Antibody variants against cytochrome b-c1 complex subunit 6

The target is cytochrome b-c1 complex subunit 6 from green plants: MADEEPVDQKKLLESICQSNCAKPRNGYEECVKRISGDDTGTMHCTGQYFDYLACIDKCVAPKLFGKLK

The starting antibody Fv, numbered sequentially along each chain, is: VH: QVQLVQSGAEVKKPGASVKVSCKASGYTFTSRIMHWVRQAPGQGLEWMGYIYPYDGTTKYNEKFKGKATMTSDTSASTAYMELSSLRSDDTAVYYCARSDRSSPASMAYWGQGTTVTVSS VL: DIVMTQSPSTLSASVGDRVTITCKASQSFLDFRAWYQQKPGKAPKLLISDTSKLQSGVPSRFSGSGSGTEFTLTISSLQPDDFATYFCQQSFETSITFGQGTKLEIK

Predicted structure:
């Protein structure tokens, strides 16, 4: 079994999945901009963050797992 | 102001369990992620996992699956982390830390730490 | 999971020096990188989130930068209060990895 770190392969998967998840990424970034003006300090972007990472996970995991065969 | 106050130091024998508490105040307890981090004597920081008290969702570092259990009591604004089957190498300071509001993987507020000592 | 290699392990410097601490990750995902300061007997303190976002109350002499697998913390002019241990952090899919730490000591 090779212990090589497939940097090029990982970069490619990251690029593909980041592109596929642009919508939730934008929702997260819009939330961050929105709360920068929040004087109360009570607003947060936890849900948008999870939505984005869930999209990335759904995209990356099958592609990475399929390459281990 | 955000404050996290942890339970006091514990001394345990190998094989025992310990439950560390982290009482939160100064924010809506269910609105943010609570992380748990440990630090063995003279060592670096090691992320253990988190709980999101809003719905009880947990995520564990693979190393601590089956070892750590993270829970919360929303009526008491308190997070808990329980370690089972303690070993001498579980001796560490255990921290709770609340996530940053815009960057939830970052830990903006920390408890004072709870020292757990496991000795035979 | 992600392995974080932080360098140097120990850094001796004088007040007024410019210092740079580097973290290298075994993989690069997302821009969710952070830096923490810790003094003996105290909890860590968040200095920088999201690679370069300075936290409230943190002096402007602290800055962060980086991309890909490598990112840095820079202190432009060391002050006596800055002698501490520093930890980098990176996250992927809510998994979080810290570097081993850099002890910044007075020369």
């Amino acid at each position: 079994m090779a212990d090589e770190e497939p940097v090029d392969q990982k970069k490619l998967l990251e690029s593909i999945c980041q592109s596929n998840c642009a919508k939730p990424r934008n929702g997260y970034e819009e939330c961050v901009k929105r709360i920068s003006g929040d004087d109360t300090g009570t607003m947060h972007c936890t849900g948008q963050y999870f939505d984005y990472l869930a999209c990335i996970d759904k995209c990356v995991a099958p592609k990475l797992f399929g390459k281990l065969k | 102001q955000v404050q996290l106050v942890q339970s006091g130091a514990e001394v345990k024998k190998p094989g025992a369990s310990v439950k560390v508490s982290c009482k939160a105040s100064g924010y809506t307890f269910t609105s943010r992620i609570m992380h748990w981090v440990r630090q063995a004597p003279g060592q670096g920081l090691e992320w253990m996992g988190y709980i999101y008290p809003y719905d009880g969702t947990t995520k564990y570092n693979e190393k601590f699956k089956g070892k750590a259990t993270m829970t919360s009591d929303t009526s008491a604004s308190t997070a808990y982390m329980e370690l089972s089957s303690l070993r001498s190498d579980d001796t560490a300071v255990y921290y709770c830390a609340r996530s940053d509001r815009s960057s939830p993987a970052s830990m903006a507020y920390w408890g004072q730490g709870t020292t757990v000592t496991v000795s035979s | 999971d992600i392995v974080m290699t932080q360098s140097p392990s120990t850094l001796s410097a004088s007040v007024g020096d410019r210092v740079t601490i580097t973290c290298k990750a075994s993989q690069s995902f997302l821009d969710f990188r952070a830096w923490y300061q810790q003094k003996p007997g105290k909890a860590p303190k968040l200095l920088i989130s999201d690679t370069s976002k300075l936290q409230s109350g943190v002096p402007s002499r602290f800055s962060g930068s980086g991309s890909g697998t490598e990112f840095t913390l820079t202190i432009s002019s060391l002050q006596p209060d800055d002698f501490a241990t520093y930890f980098c952090q990176q996250s992927f899919e809510t998994s979080i990895t810290f570097g081993q730490g850099t002890k910044l000591e007075i020369k």

All structures and changes in binding here are computed predictions, not measurements.

What happens when heavy-chain Ser31, which rests against target His44, takes the swap S31T? Predicted binding is about the same, so the start remains the parent sequence. Threonine keeps that contact, and a new backbone hydrogen bond to target Thr46 brings no clear benefit.

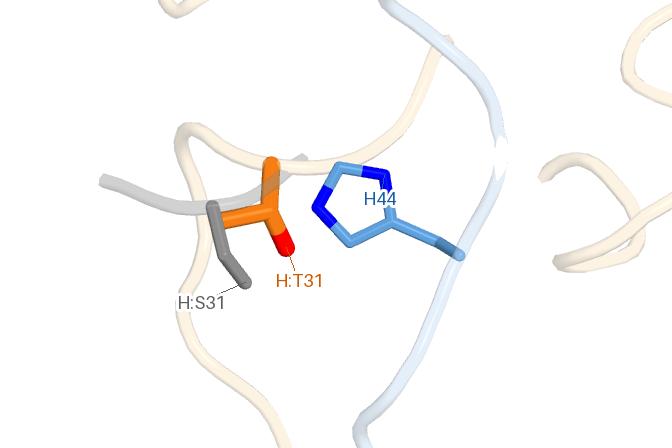
Heavy-chain S31T beside target His44, with the old side chain gray, the new one orange and the target blue. Dashes in these pictures mark polar contacts in a single prediction; a bond that most other predictions lack is treated as absent in the text.

Heavy-chain Arg32 hydrogen-bonds to the target backbone, Tyr52 touches target Thr46 and Phe50, and Arg101 combines backbone bonds with a salt bridge to target Asp38. How does heavy-chain R32N+Y52M+R101Y fare? It is expected to reduce affinity and is dropped. No reliable structure emerges. Losing the Arg101 network is a plausible cause, but no swap is isolated.

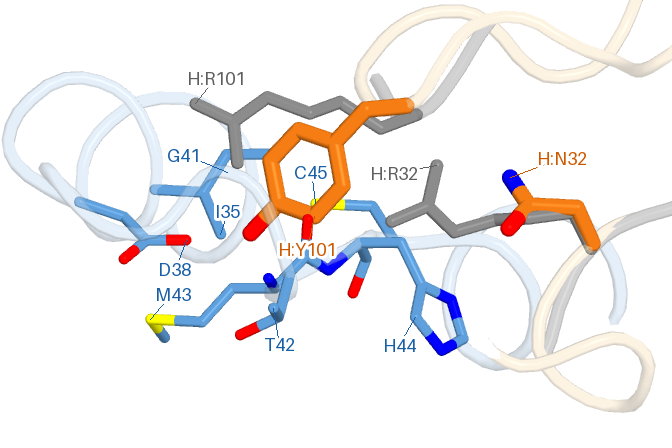
Heavy-chain R101Y and R32N, overlaid on the earlier pose near target Asp38, Thr42 and His44.

Light-chain Glu93 lies against target Asp57. What does E93V do? Predicted binding is stronger, and this becomes the parent sequence. Valine meets target Glu14 and Ile56, while light-chain Asp31 gains a hydrogen bond to target Gln18. Trading repulsion between two acids for nonpolar contact probably helps.

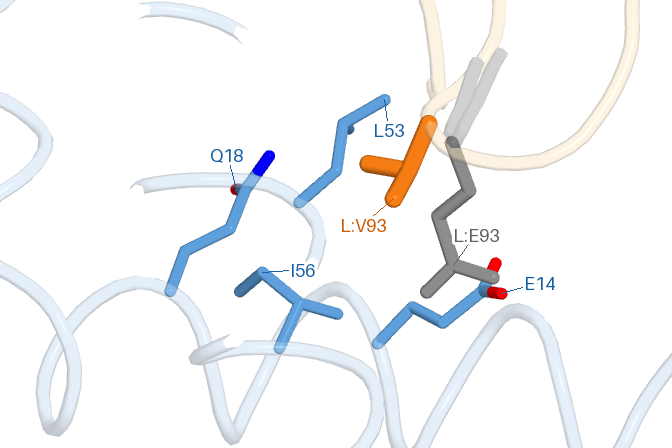
Light-chain E93V near target Glu14 and Ile56, with the old binder overlaid on the new pose.

Heavy-chain Ser99 grazes target Thr46, light-chain Asp31 bonds to target Gln18, and light-chain Phe92 touches target Lys11. What follows from heavy-chain S99R with light-chain D31P+F92L? The variant is far inferior by the score and is set aside. Its placement is uncertain, so added bulk, a lost hydrogen bond and a lost ring all remain possible causes.

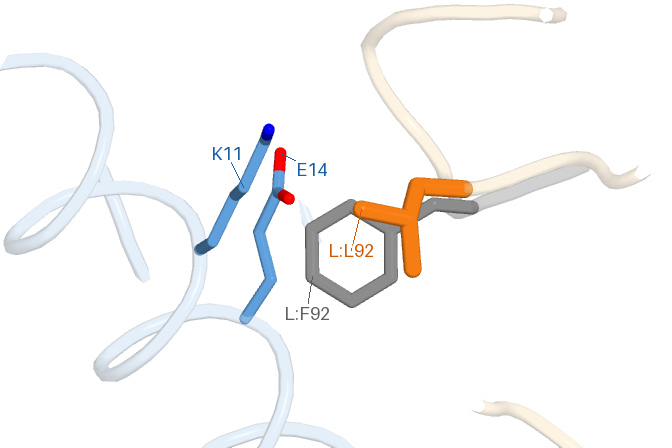
Light-chain F92L, overlaid on the earlier pose beside target Lys11 and Glu14.

In CDR-H3, heavy-chain Pro104 sits against target Tyr28 and Tyr49. How does P104A compare? Predicted binding is weaker, so proline stays. The complex cannot be modelled confidently, but alanine may offer these rings less surface and loosen the loop.

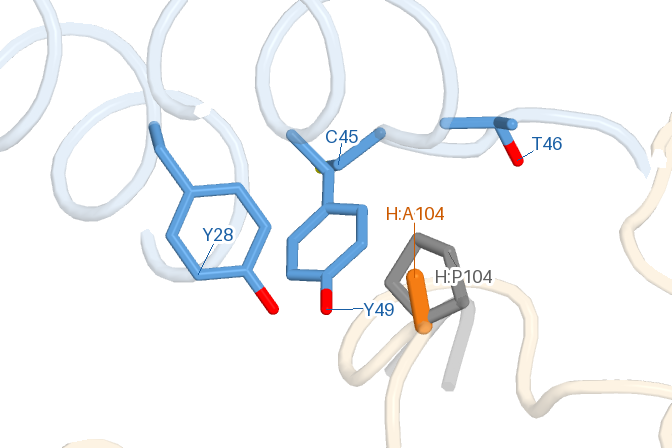
Heavy-chain P104A with target Tyr28 and Tyr49.

Heavy-chain Arg32, in CDR-H1, touches target His44 and bonds to the backbone of target Thr42. What comes of R32H? The swap is expected to enhance affinity and is kept. Histidine retains only the His44 contact, suggesting that a compact ring suits this spot better than a flexible cation. Elsewhere, light-chain Asp1 nears the like-charged target Asp8.

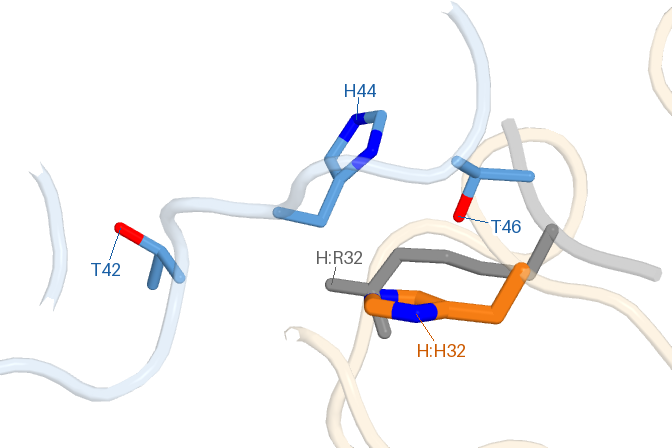
Heavy-chain R32H with target Thr42 and His44.

Heavy-chain His32 touches target His44, heavy-chain Ser99 has no lasting partner, and light-chain Phe92 lines the target helix from Lys11 to Gln18. What about heavy-chain H32S+S99D with light-chain F92Y? Predicted binding is much weaker, and the parent sequence stands. Without a dependable structure, contacts cannot explain the loss.

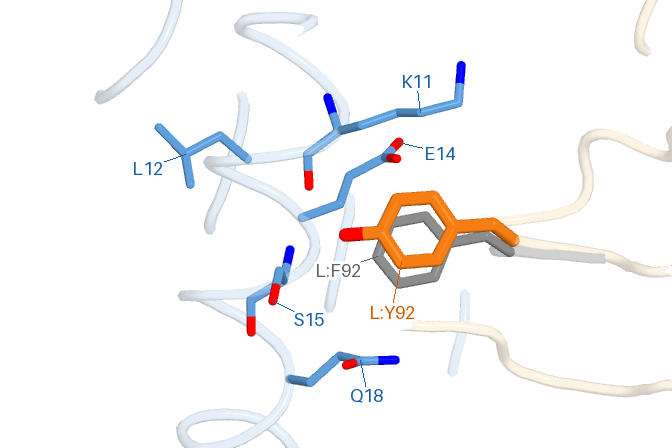
Light-chain F92Y, overlaid on the earlier pose near target Lys11, Glu14, Ser15 and Gln18.

Light-chain Asp31 bonds to target Gln18 and pairs with target Arg25, while light-chain Thr94 brushes target Leu53. Where does D31E+T94S rank? It is superior by the score, and both swaps carry forward. Glu31 keeps both partners and adds packing and a hydrogen bond with target Tyr52, while Ser94 makes no consistent contact. Glutamate's longer reach may help, though this step does not separate the swaps.

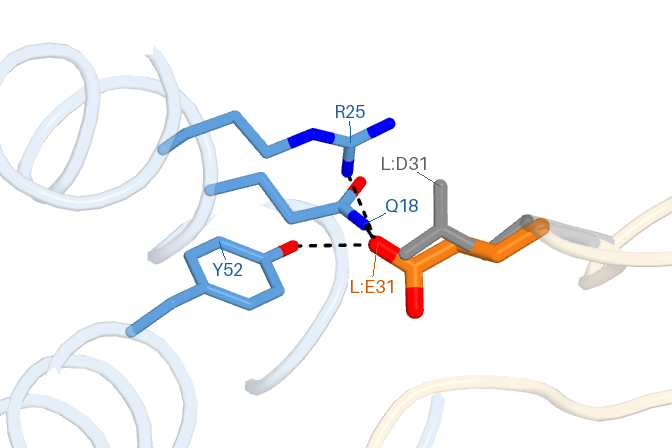
Light-chain D31E with target Gln18, Arg25 and Tyr52.

Light-chain Val93 contacts target Glu14 and Ile56. What is the effect of V93P? It is expected to reduce affinity, so valine remains. Proline keeps only Ile56. The lost contact or a constrained CDR-L3 may outweigh gains elsewhere, including a salt bridge between light-chain Asp1 and target Lys11.

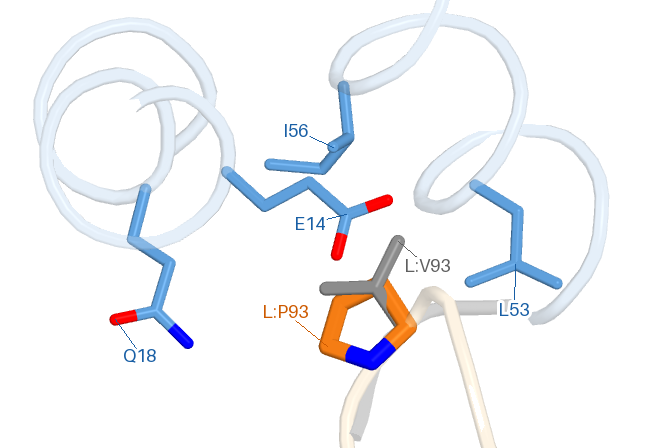
Light-chain V93P with target Glu14 and Ile56.

In CDR-L1, light-chain Phe29 covers target Val7, Lys11, Leu12 and Ser15, and light-chain Phe32 meets target Tyr28. How does F29W+F32M perform? The pair is inferior by the score and is not kept. Tryptophan loses Val7, while methionine holds Tyr28 and adds target Tyr49. Phenylalanine's shape probably fits better at one or both sites.

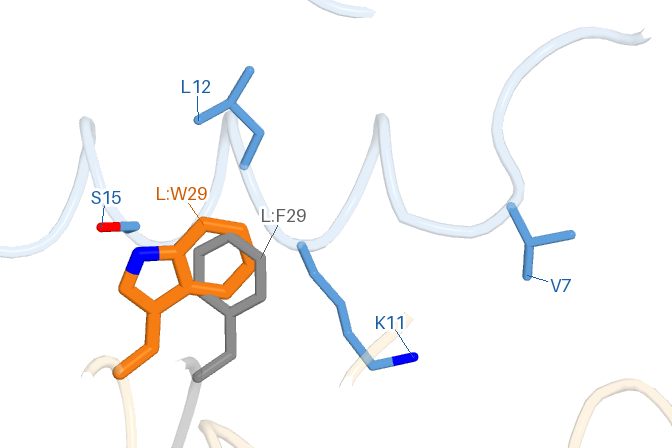
Light-chain F29W with target Val7, Lys11, Leu12 and Ser15.

Heavy-chain His32 and Tyr50 touch target His44 and Phe50 respectively, while light-chain Ser94 has no regular partner. What results from heavy-chain H32F+Y50F with light-chain S94G? Predicted binding is stronger, and all three join the parent sequence. Both new rings keep the same partners, and glycine skims target Tyr49 and Leu53. Less polar packing or a freer backbone could be responsible.

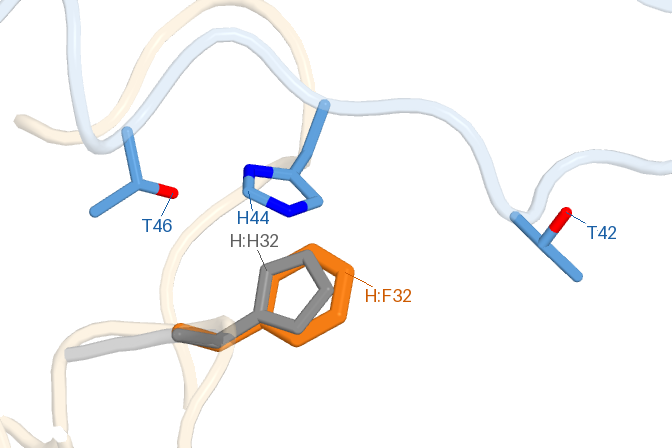
Heavy-chain H32F with target Thr42, His44 and Thr46.

Light-chain Phe92 lies across target Lys11, Glu14 and Ser15. What does F92G bring? It is expected to reduce affinity sharply and is discarded. Glycine scarcely reaches Glu14, and light-chain Phe29 loses target Lys11 and Leu12. Although contacts form elsewhere, the ring appears to seat the light chain on this helix.

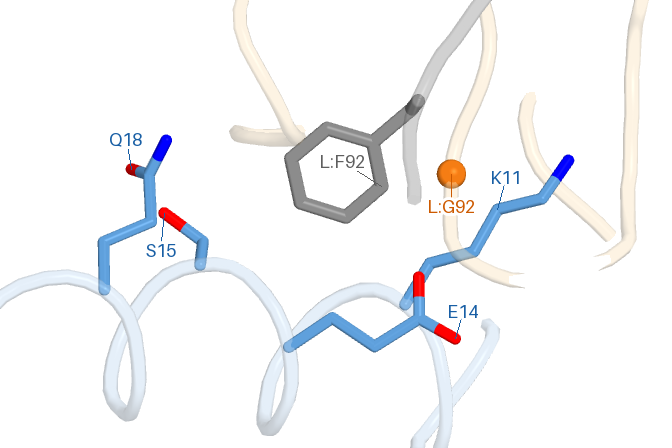
Light-chain F92G with target Lys11, Glu14 and Ser15.

Heavy-chain Phe50 and Tyr52 both meet target Phe50, with the tyrosine also touching target Thr46. How does F50Y+Y52D turn out? Predicted binding is far weaker, leaving the parent sequence unchanged. Tyr50 keeps its contact, but Asp52 disengages, the antibody shifts, and heavy-chain Ile33 loses target Thr46 and Tyr49. A small acid probably suits this nonpolar patch poorly, though F50Y may contribute.

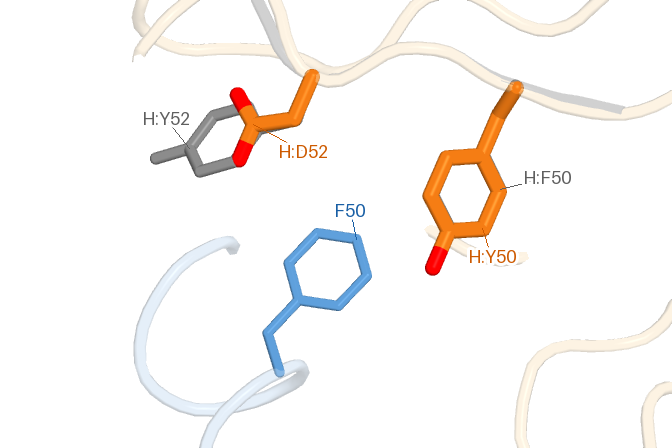
Heavy-chain F50Y+Y52D near target Phe50, with the old binder overlaid on the new pose.

What if heavy-chain Pro104, still against target Tyr28 and Tyr49, takes the swap P104Q? The result is far inferior by the score, and proline is retained. Glutamine keeps both partners, hydrogen-bonds to Tyr28 and reaches target Thr46. These contacts do not explain the drop, which may reflect proline's role in shaping the loop.

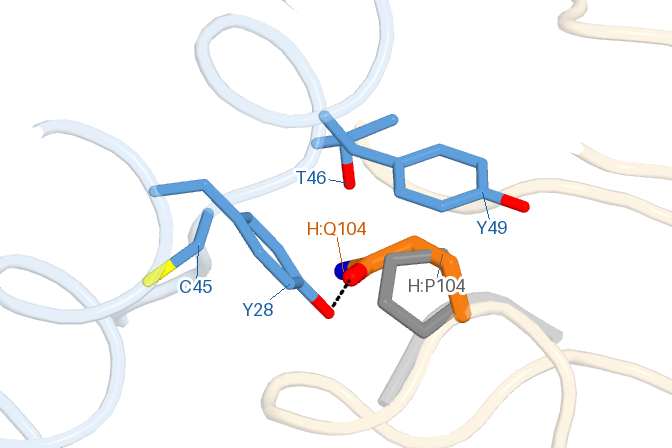
Heavy-chain P104Q with target Tyr28, Thr46 and Tyr49.

Heavy-chain Phe50 touches target Phe50, and light-chain Glu31 engages target Gln18, Arg25 and Tyr52. What happens with heavy-chain F50Y and light-chain E31L? This step is expected to reduce affinity greatly, and neither swap is kept. Tyrosine preserves the ring contact, but leucine holds none of glutamate's partners and the antibody moves. Losing that polar network is a likely cause, although F50Y again clouds the comparison.

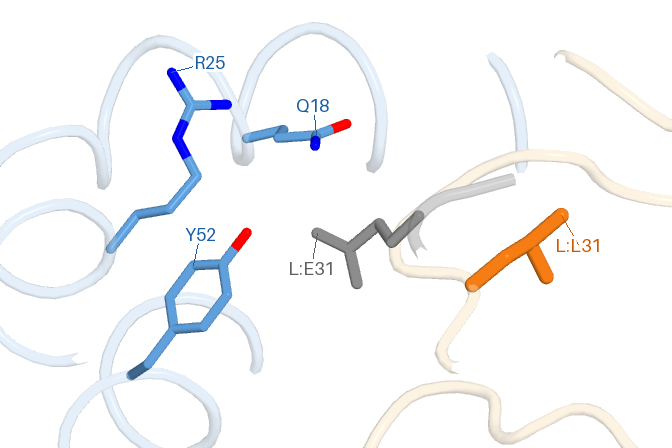
Light-chain E31L with target Gln18, Arg25 and Tyr52.

Heavy-chain Pro104 and light-chain Phe32 share target Tyr28, and the proline also meets target Tyr49. How does heavy-chain P104I with light-chain F32I rank? It is far inferior by the score and is dropped. Ile104 adds contacts, but Ile32 hardly reaches Tyr28, and light-chain Glu31 loses its salt bridge to target Arg25. Altered loop shape and lost aromatic packing may both matter.

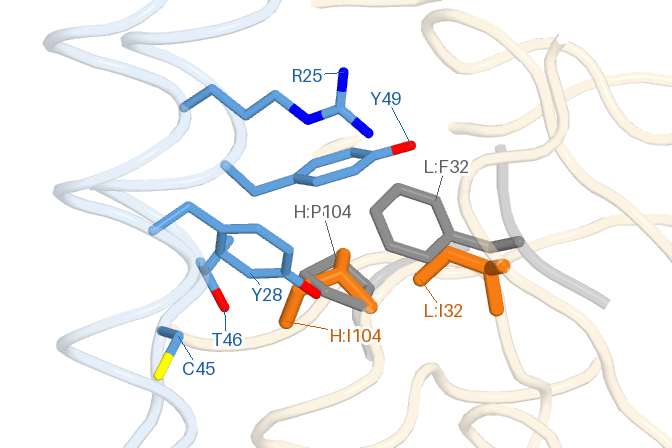
Heavy-chain P104I and light-chain F32I with target Arg25, Tyr28 and Tyr49.

Light-chain Glu31 hydrogen-bonds to target Gln18 and Tyr52 and pairs with target Arg25. What does E31R do? Predicted binding is much weaker, so glutamate stays. Arginine gives up those partners to touch target Tyr28 and form a salt bridge with target Glu29. That exchange apparently cannot replace an acid facing Arg25.

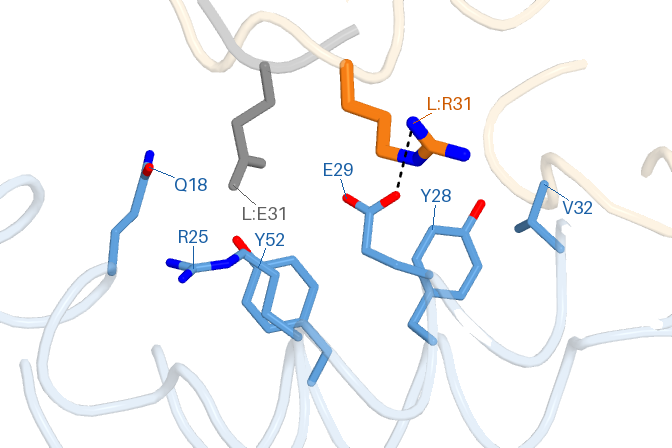
Light-chain E31R with target Gln18, Arg25, Glu29 and Tyr52.

The best design overall carries heavy-chain R32F+Y50F and light-chain D31E+E93V+T94G, and its predicted binding is far stronger than the start's. Its sequence is: VH: QVQLVQSGAEVKKPGASVKVSCKASGYTFTSFIMHWVRQAPGQGLEWMGFIYPYDGTTKYNEKFKGKATMTSDTSASTAYMELSSLRSDDTAVYYCARSDRSSPASMAYWGQGTTVTVSS VL: DIVMTQSPSTLSASVGDRVTITCKASQSFLEFRAWYQQKPGKAPKLLISDTSKLQSGVPSRFSGSGSGTEFTLTISSLQPDDFATYFCQQSFVGSITFGQGTKLEIK

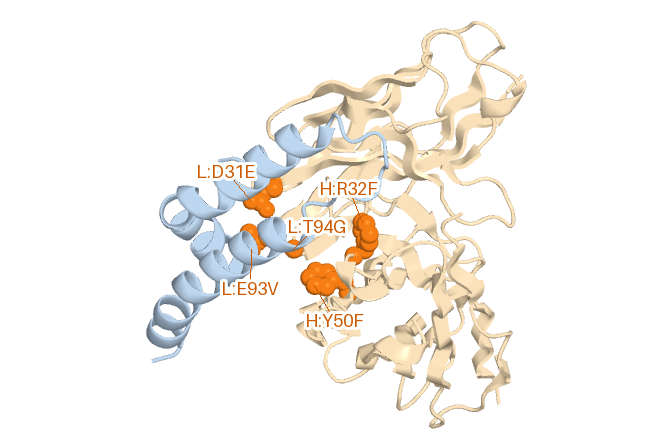
The final complex, with the target pale blue, the binder pale orange and side chains differing from the start as orange spheres.

On the heavy chain, the predictions favor a ring at position 32 against target His44, aromatics at 50 and 52 around target Phe50, and proline at 104 against target Tyr28 and Tyr49. Heavy-chain Arg101 grips target Asp38 and the nearby backbone, though it is never changed alone.

On the light chain, they favor phenylalanines at 29 and 92 along the target helix bearing Lys11 and Ser15, and another at 32 against target Tyr28. Glutamate at 31 suits target Gln18, Arg25 and Tyr52, and valine at 93 suits target Ile56.

They disfavor replacing heavy-chain Pro104, even when contacts increase, and on the light chain they disfavor arginine at 31, glycine at 92, and glutamate or proline at 93. Preferences at heavy-chain 50 and 52 and light-chain 29, 32 and 94 are less certain, because they rest on combined swaps.